Biochemist: A phenylalanine sits on a helix in this site, with a leucine one turn along. What are the proteins?

Structural biologist: The target is the stress response translation initiation inhibitor YciH from Opitutae, and the phenylalanine lies against a minibinder's second and third helices. Every structure and outcome here is predicted, and none is measured.

Biochemist: The target sequence is MGRVEIRREKAGRGGKTVTTLQAFATHLPQSQLERLCYDLKKHCACGGTRKERTIELQGDVRERAFAFLLQRGFAPVRSGG

The binder starts as MTERERRKRERLKALAREALRQGSGALRDEVIRAFREYVEAIPIGDRSPALNRRYGNYLARIIDAKTLEEYLSAVREALADLEQ

This is the structural model for those sequences.
Amino acid sequence: MGRVEIRREKAGRGGKTVTTLQAFATHLPQSQLERLCYDLKKHCACGGTRKERTIELQGDVRERAFAFLLQRGFAPVRSGG
Amino acid sequence: MTERERRKRERLKALAREALRQGSGALRDEVIRAFREYVEAIPIGDRSPALNRRYGNYLARIIDAKTLEEYLSAVREALADLEQ
């Protein structure tokens, strides 16, 4: 399943917190990323969207996303110090 | 095993032992953080999908536990795995 980066970011005017998932392994088709986005929204009980190969989840859901991605056989890493 | 990986693994085991000794959820957030930090310390080439699924299952059970019994059971099983 491969490495995936998890980041906490501020989005838009007002600086709302989002969790982004990016740098998915290139062999993963976009249809799998679309399904993953759907499953993450349900698991994390949050809104979210996918743009190409990036998934953006509303709020700071990094711990739940980390565990979920790990359960799916991904190698999640949190970006930044 | 790198020194960083070893330190994170031992810290996680110590927290898990203390959580089980207390028999409470007081250390839940610390256990979750230590577990994530340990997994992140494992070199990417050593993180096979099977290892990821196994540790992910423990971590998800700890995060999502609805009862004290579910939480402690997940911590106990994770600790047993780590002590092999």

Each round alters the parent, the best binder so far. The binder's D64, in helix 3, forms a salt bridge with the target's R64. Would D64E strengthen the grip?

Structural biologist: No, predicted binding stays roughly where it was. Glutamate keeps the bridge and adds a hydrogen bond to the target's H43, to no evident benefit. The parent stands.

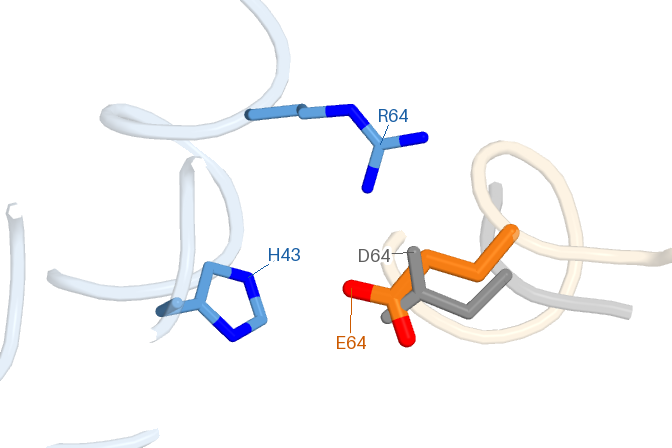
D64E beside target H43 and R64, with the old side chain gray, the new one orange and target residues blue. Here and below, any dashes link polar atoms that lie close in one sampled model; the text goes by what most predictions agree on, which may be fewer bonds.

Biochemist: In helix 3, N52 rests on target L70, G73 and F74 and hydrogen-bonds to F74's backbone, while N57 bonds to Q71. Does N52V+N57V strengthen the hold?

Structural biologist: No, modelled binding hardly moves. V52 only grazes L70, and V57 lies against Q71. Both hydrogen bonds go, though the new packing may compensate.

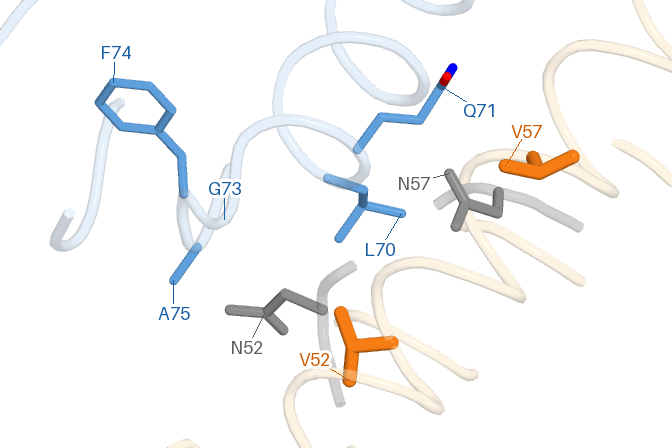
N52V+N57V with target L70, Q71, G73 and F74.

Biochemist: The binder's R53 leans on target G73 and makes a backbone-to-backbone hydrogen bond with L70. How would you describe the impact of R53Q?

Structural biologist: Negligible, the predictions say. Glutamine merely brushes target L70 through G73, so arginine's contacts seem dispensable.

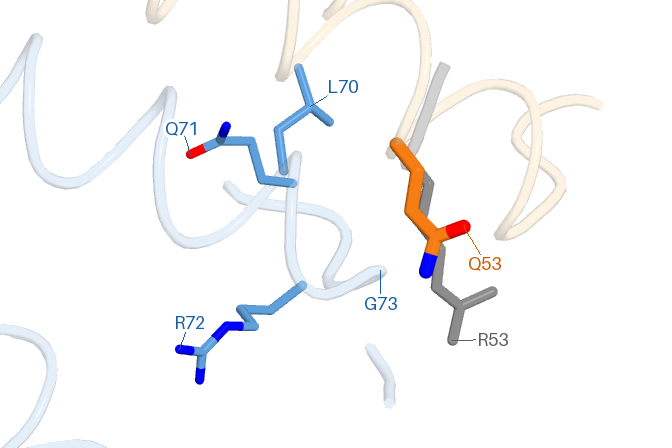
R53Q near target L70, Q71, R72 and G73.

Biochemist: Is reversing that charge with R53E likely to strengthen binding?

Structural biologist: No, probably neutral in the model. The backbone bond to target L70 survives, and charge appears to matter little here.

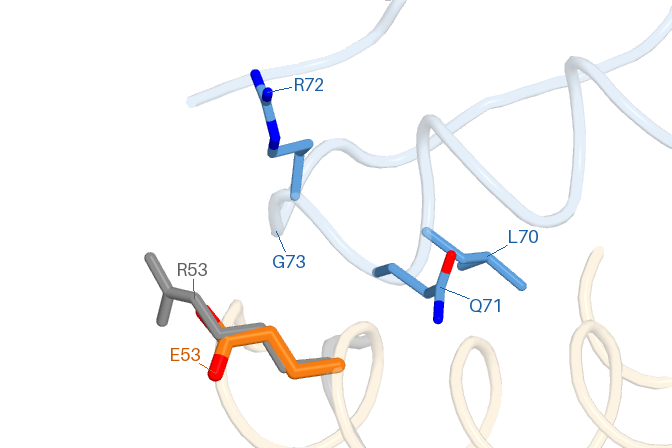
R53E near target L70, Q71, R72 and G73.

Biochemist: Back to N52 and its bond to the target's F74 backbone. Would N52S tighten the grip?

Structural biologist: Yes, it strengthens predicted binding and becomes the parent. Serine keeps that bond and still touches L70 and G73. A small hydroxyl may fit more easily against this loop.

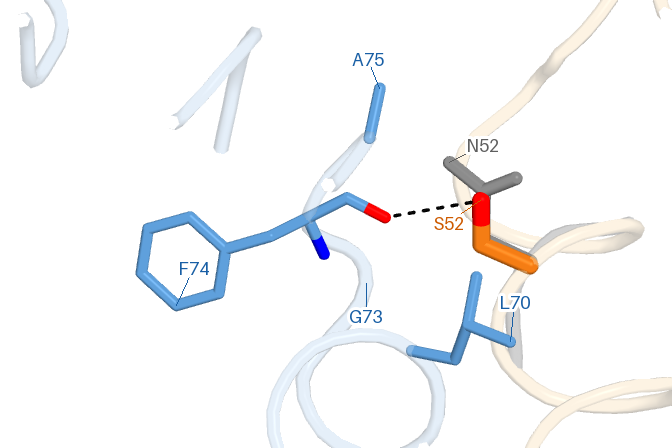
N52S with target L70, G73, F74 and A75.

Biochemist: R53 bonds to target L70, and L59, also in helix 3, sits on F66 and A67. Does R53Y+L59W strengthen the hold?

Structural biologist: No, predicted binding gets far weaker, with no reliable placement of the binder. Tryptophan may be too bulky, but tyrosine could share the blame.

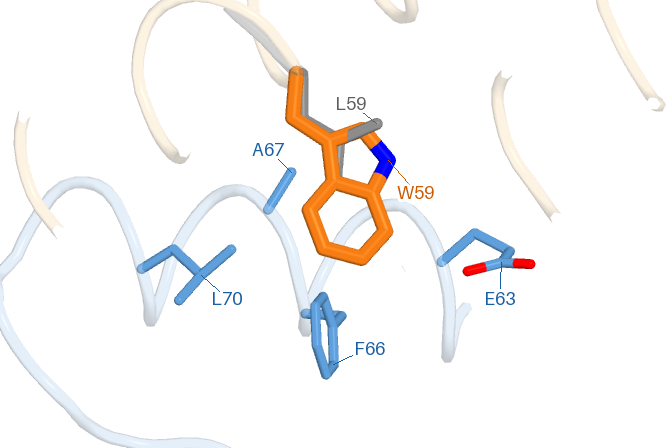
L59W, overlaid on the earlier pose, with target E63, F66, A67 and L70.

Biochemist: S52 bonds to the target's F74 backbone, and R53 to L70's. What is the impact of S52D+R53K?

Structural biologist: Negative, the model suggests. Both bonds vanish: D52 just packs against L70, and K53 skims L70 and Q71. Aspartate normally cannot donate a hydrogen bond, which may explain part of the loss.

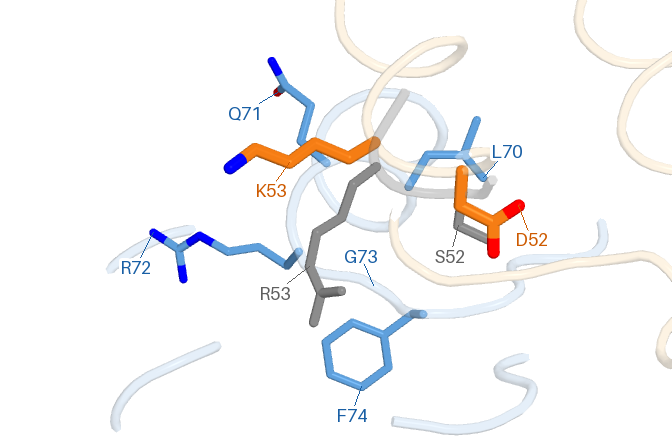
S52D+R53K with target L70, Q71, G73 and F74.

Biochemist: D29, in helix 2, has no lasting target contact. R47, in the binder's loop, touches target A75 and bonds to P76's backbone. Is D29K+R47F likely to strengthen binding?

Structural biologist: Yes, likely, by prediction, and both swaps enter the parent. F47 covers target L70 and A75, while K29 stays clear. The binder's S52 gains a bond to L70's backbone, though its R36 loses a salt bridge to target E63. Burying nonpolar surface is a plausible reason, but neither swap is tested alone.

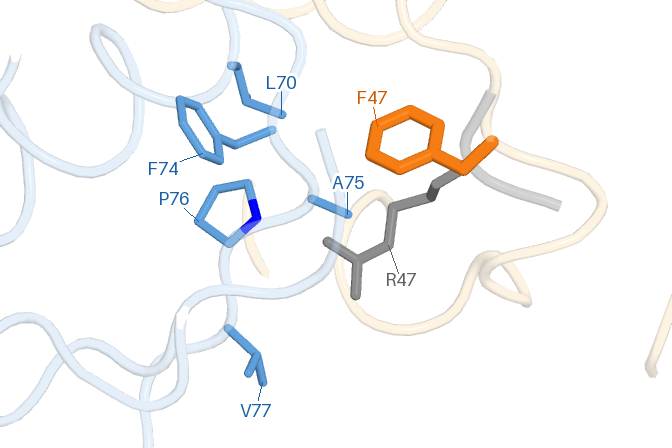
R47F with target L70, F74, A75 and P76.

Biochemist: R36, in helix 2, lies against target F66 and R78, close to R78's like charge. Would R36W improve the grip?

Structural biologist: No, it greatly weakens the computed grip. Tryptophan touches target R62, E63, F66 and R78, and the binder's E40 gains a salt bridge to R78. Those contacts don't explain the drop.

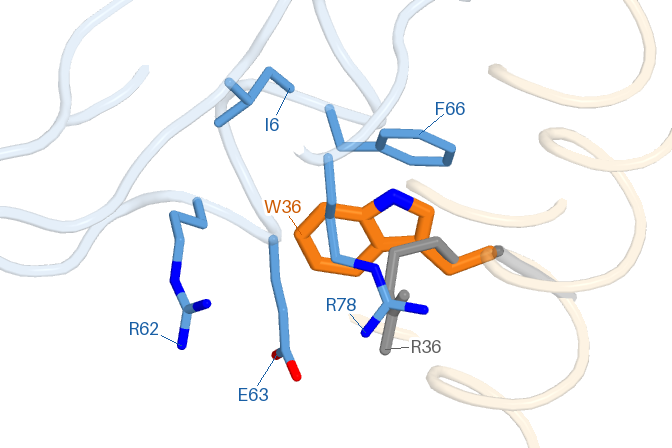
R36W with target R62, E63, F66 and R78.

Biochemist: Does L59F strengthen the hold, where leucine meets target F66 and A67?

Structural biologist: No, predicted binding gets weaker. The ring reaches L70 too, and R36 regains its bridge, but the binder's I32 leaves target E63. Perhaps the extra bulk nudges the helices out of place.

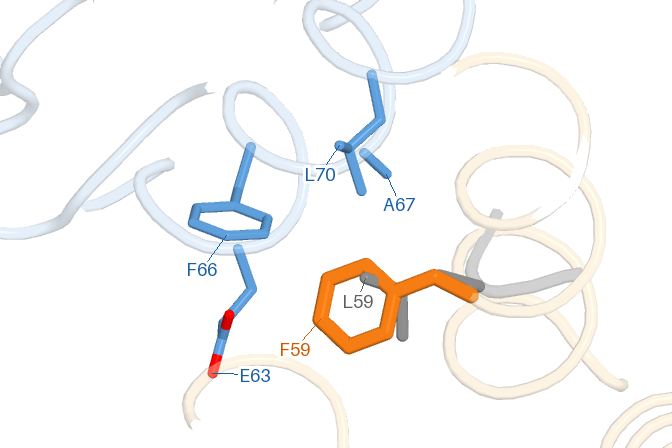
L59F with target E63, F66, A67 and L70.

Biochemist: G56, in helix 3, lightly touches target A67, L70 and Q71. How would you describe the impact of G56V?

Structural biologist: Strongly negative, most likely: the model finds no dependable arrangement. Glycine probably lets the two helices approach closely, leaving no room for valine.

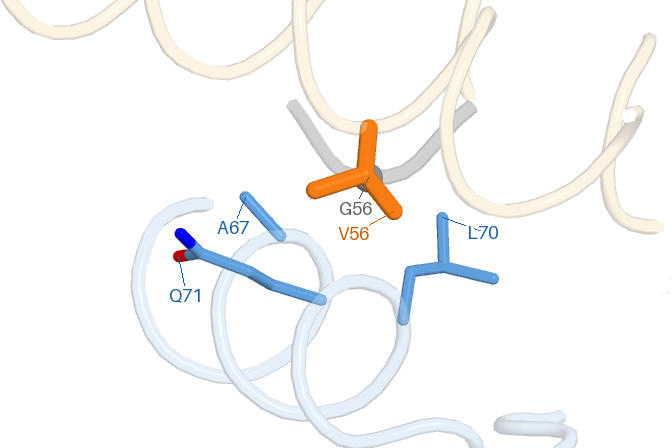
G56V with target A67, L70 and Q71.

Biochemist: Further along, A60 grazes target A67 and Q71, and the binder's I63 rests on the target's E63. Is A60R+I63Y likely to help?

Structural biologist: No, it probably weakens binding greatly in the model. Neither new residue keeps a steady contact, and R53 loses its backbone bond to target L70. Either large side chain might disrupt the fit.

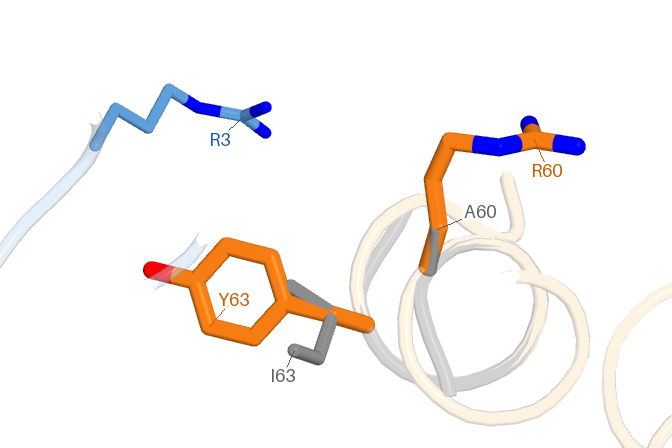
A60R+I63Y, with the old binder laid onto the new pose and target R3 drawn.

Biochemist: I44, in the binder's loop, lies against target R3, and L59 against F66 and A67. Would I44V+L59K strengthen the grip?

Structural biologist: No, the predicted grip is much weaker, and the pose becomes uncertain. I suspect a charge buried against F66, although valine's share is unknown.

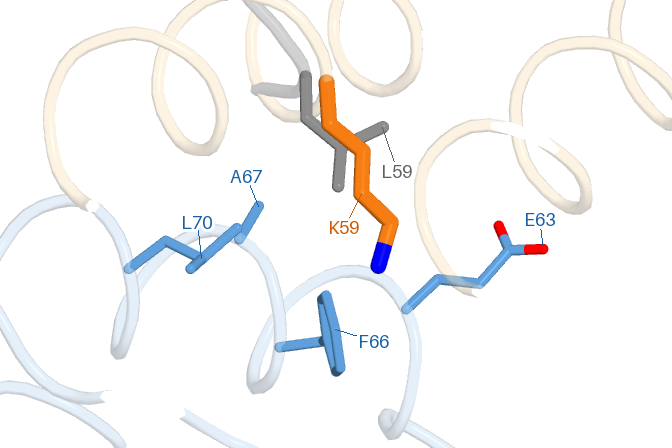
L59K, overlaid on the earlier pose, with target E63, F66, A67 and L70.

Biochemist: The binder's D64 still pairs with the target's R64. Does D64W strengthen the hold?

Structural biologist: No, modelled binding falls sharply, without a trustworthy pose. Glutamate is tolerated here, so the lost charge, the added bulk or both may be responsible.

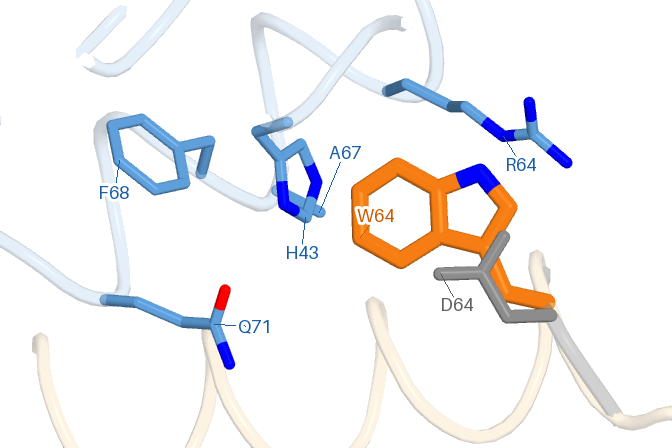
D64W, overlaid on the earlier pose, with target H43, R64, A67 and Q71.

Biochemist: F47 covers target L70 and A75, and L59 meets F66 and A67. What is the impact of F47I+L59Q?

Structural biologist: Very negative, by prediction, with no settled binding mode. A smaller residue at 47 and a polar one at 59 could each erode the hydrophobic contact.

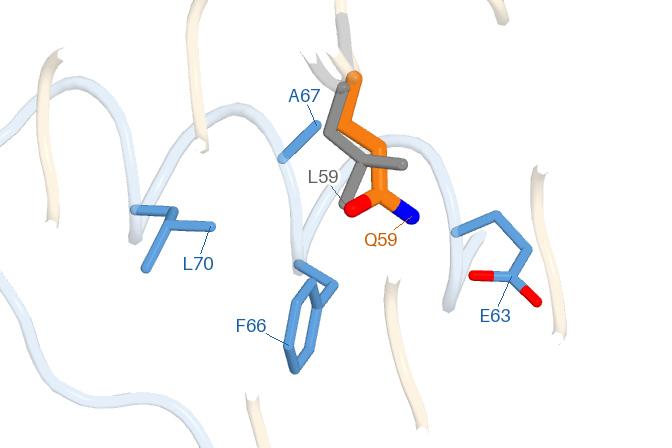
L59Q with target E63, F66, A67 and L70.

Biochemist: R36 touches target F66 and R78, and I63 touches target E63. Is R36V+I63S likely to strengthen binding?

Structural biologist: No, it is expected to weaken it greatly. Valine keeps both partners, but serine holds no stable contact, and the binder's S52 loses its bond to target L70. Either swap could be responsible.

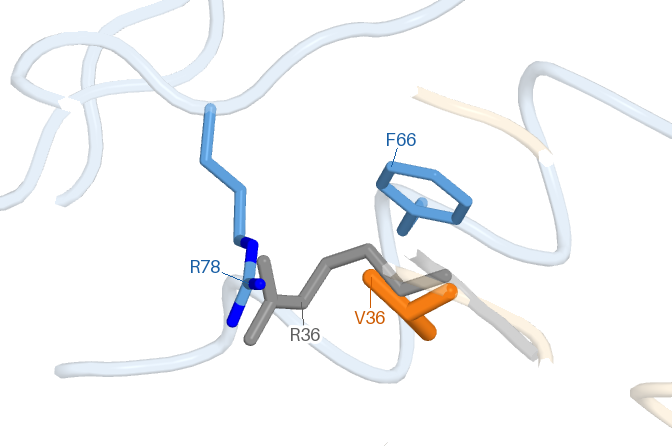
R36V with target F66 and R78.

Biochemist: Would I63A alone, at that contact with target E63, strengthen the grip?

Structural biologist: No, it greatly weakens the predicted grip. Alanine loses the contact. Isoleucine's size and shape seem to matter, perhaps also for bracing the binder's own helices.

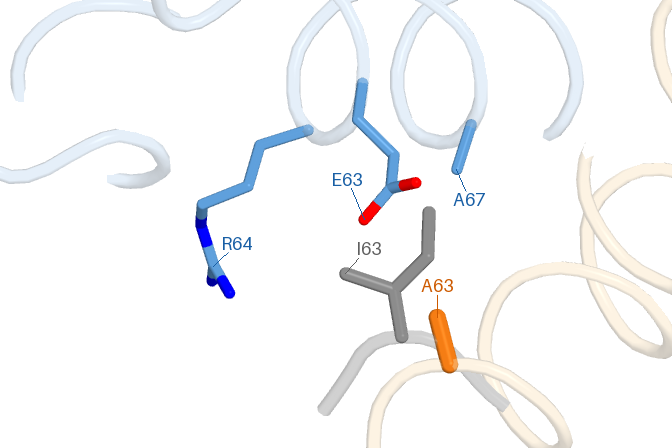
I63A with target E63, R64 and A67.

Biochemist: Which design comes out best?

Structural biologist: The one carrying D29K+R47F+N52S, with a confidently modelled interface and far better predicted binding than the start. Its sequence is MTERERRKRERLKALAREALRQGSGALRKEVIRAFREYVEAIPIGDFSPALSRRYGNYLARIIDAKTLEEYLSAVREALADLEQ

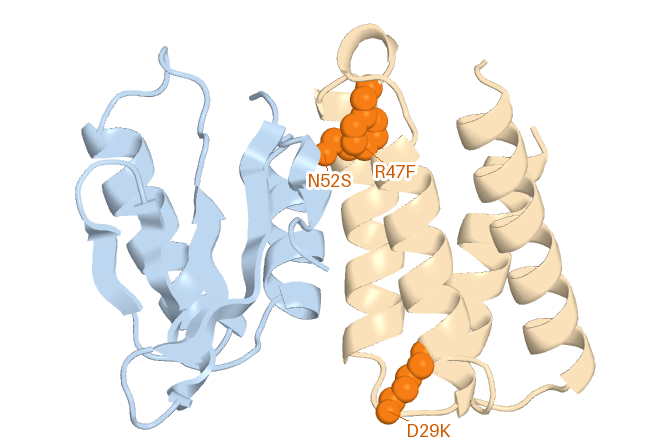
The final complex, target pale blue and binder pale orange, with side chains that differ from the start as orange spheres.

Biochemist: So what does this target want from a binder?

Structural biologist: The predictions favor closely fitted nonpolar cover over the target's F66, A67, L70 and A75, supplied by the binder's V39, L59 and probably F47. They favor glycine at binder position 56, isoleucine at 63 and a small hydrogen-bond donor, serine, at 52. Around the edge, they favor an acid at 64 facing target R64, and keeping R36 beside E40, which bonds to target R78's backbone. Position 53 accepts glutamine or glutamate. They argue against added bulk at 56 or 59, tryptophan at 36 or 64, trimming 63 and, less certainly, a polar residue at 59 or an acid at 52.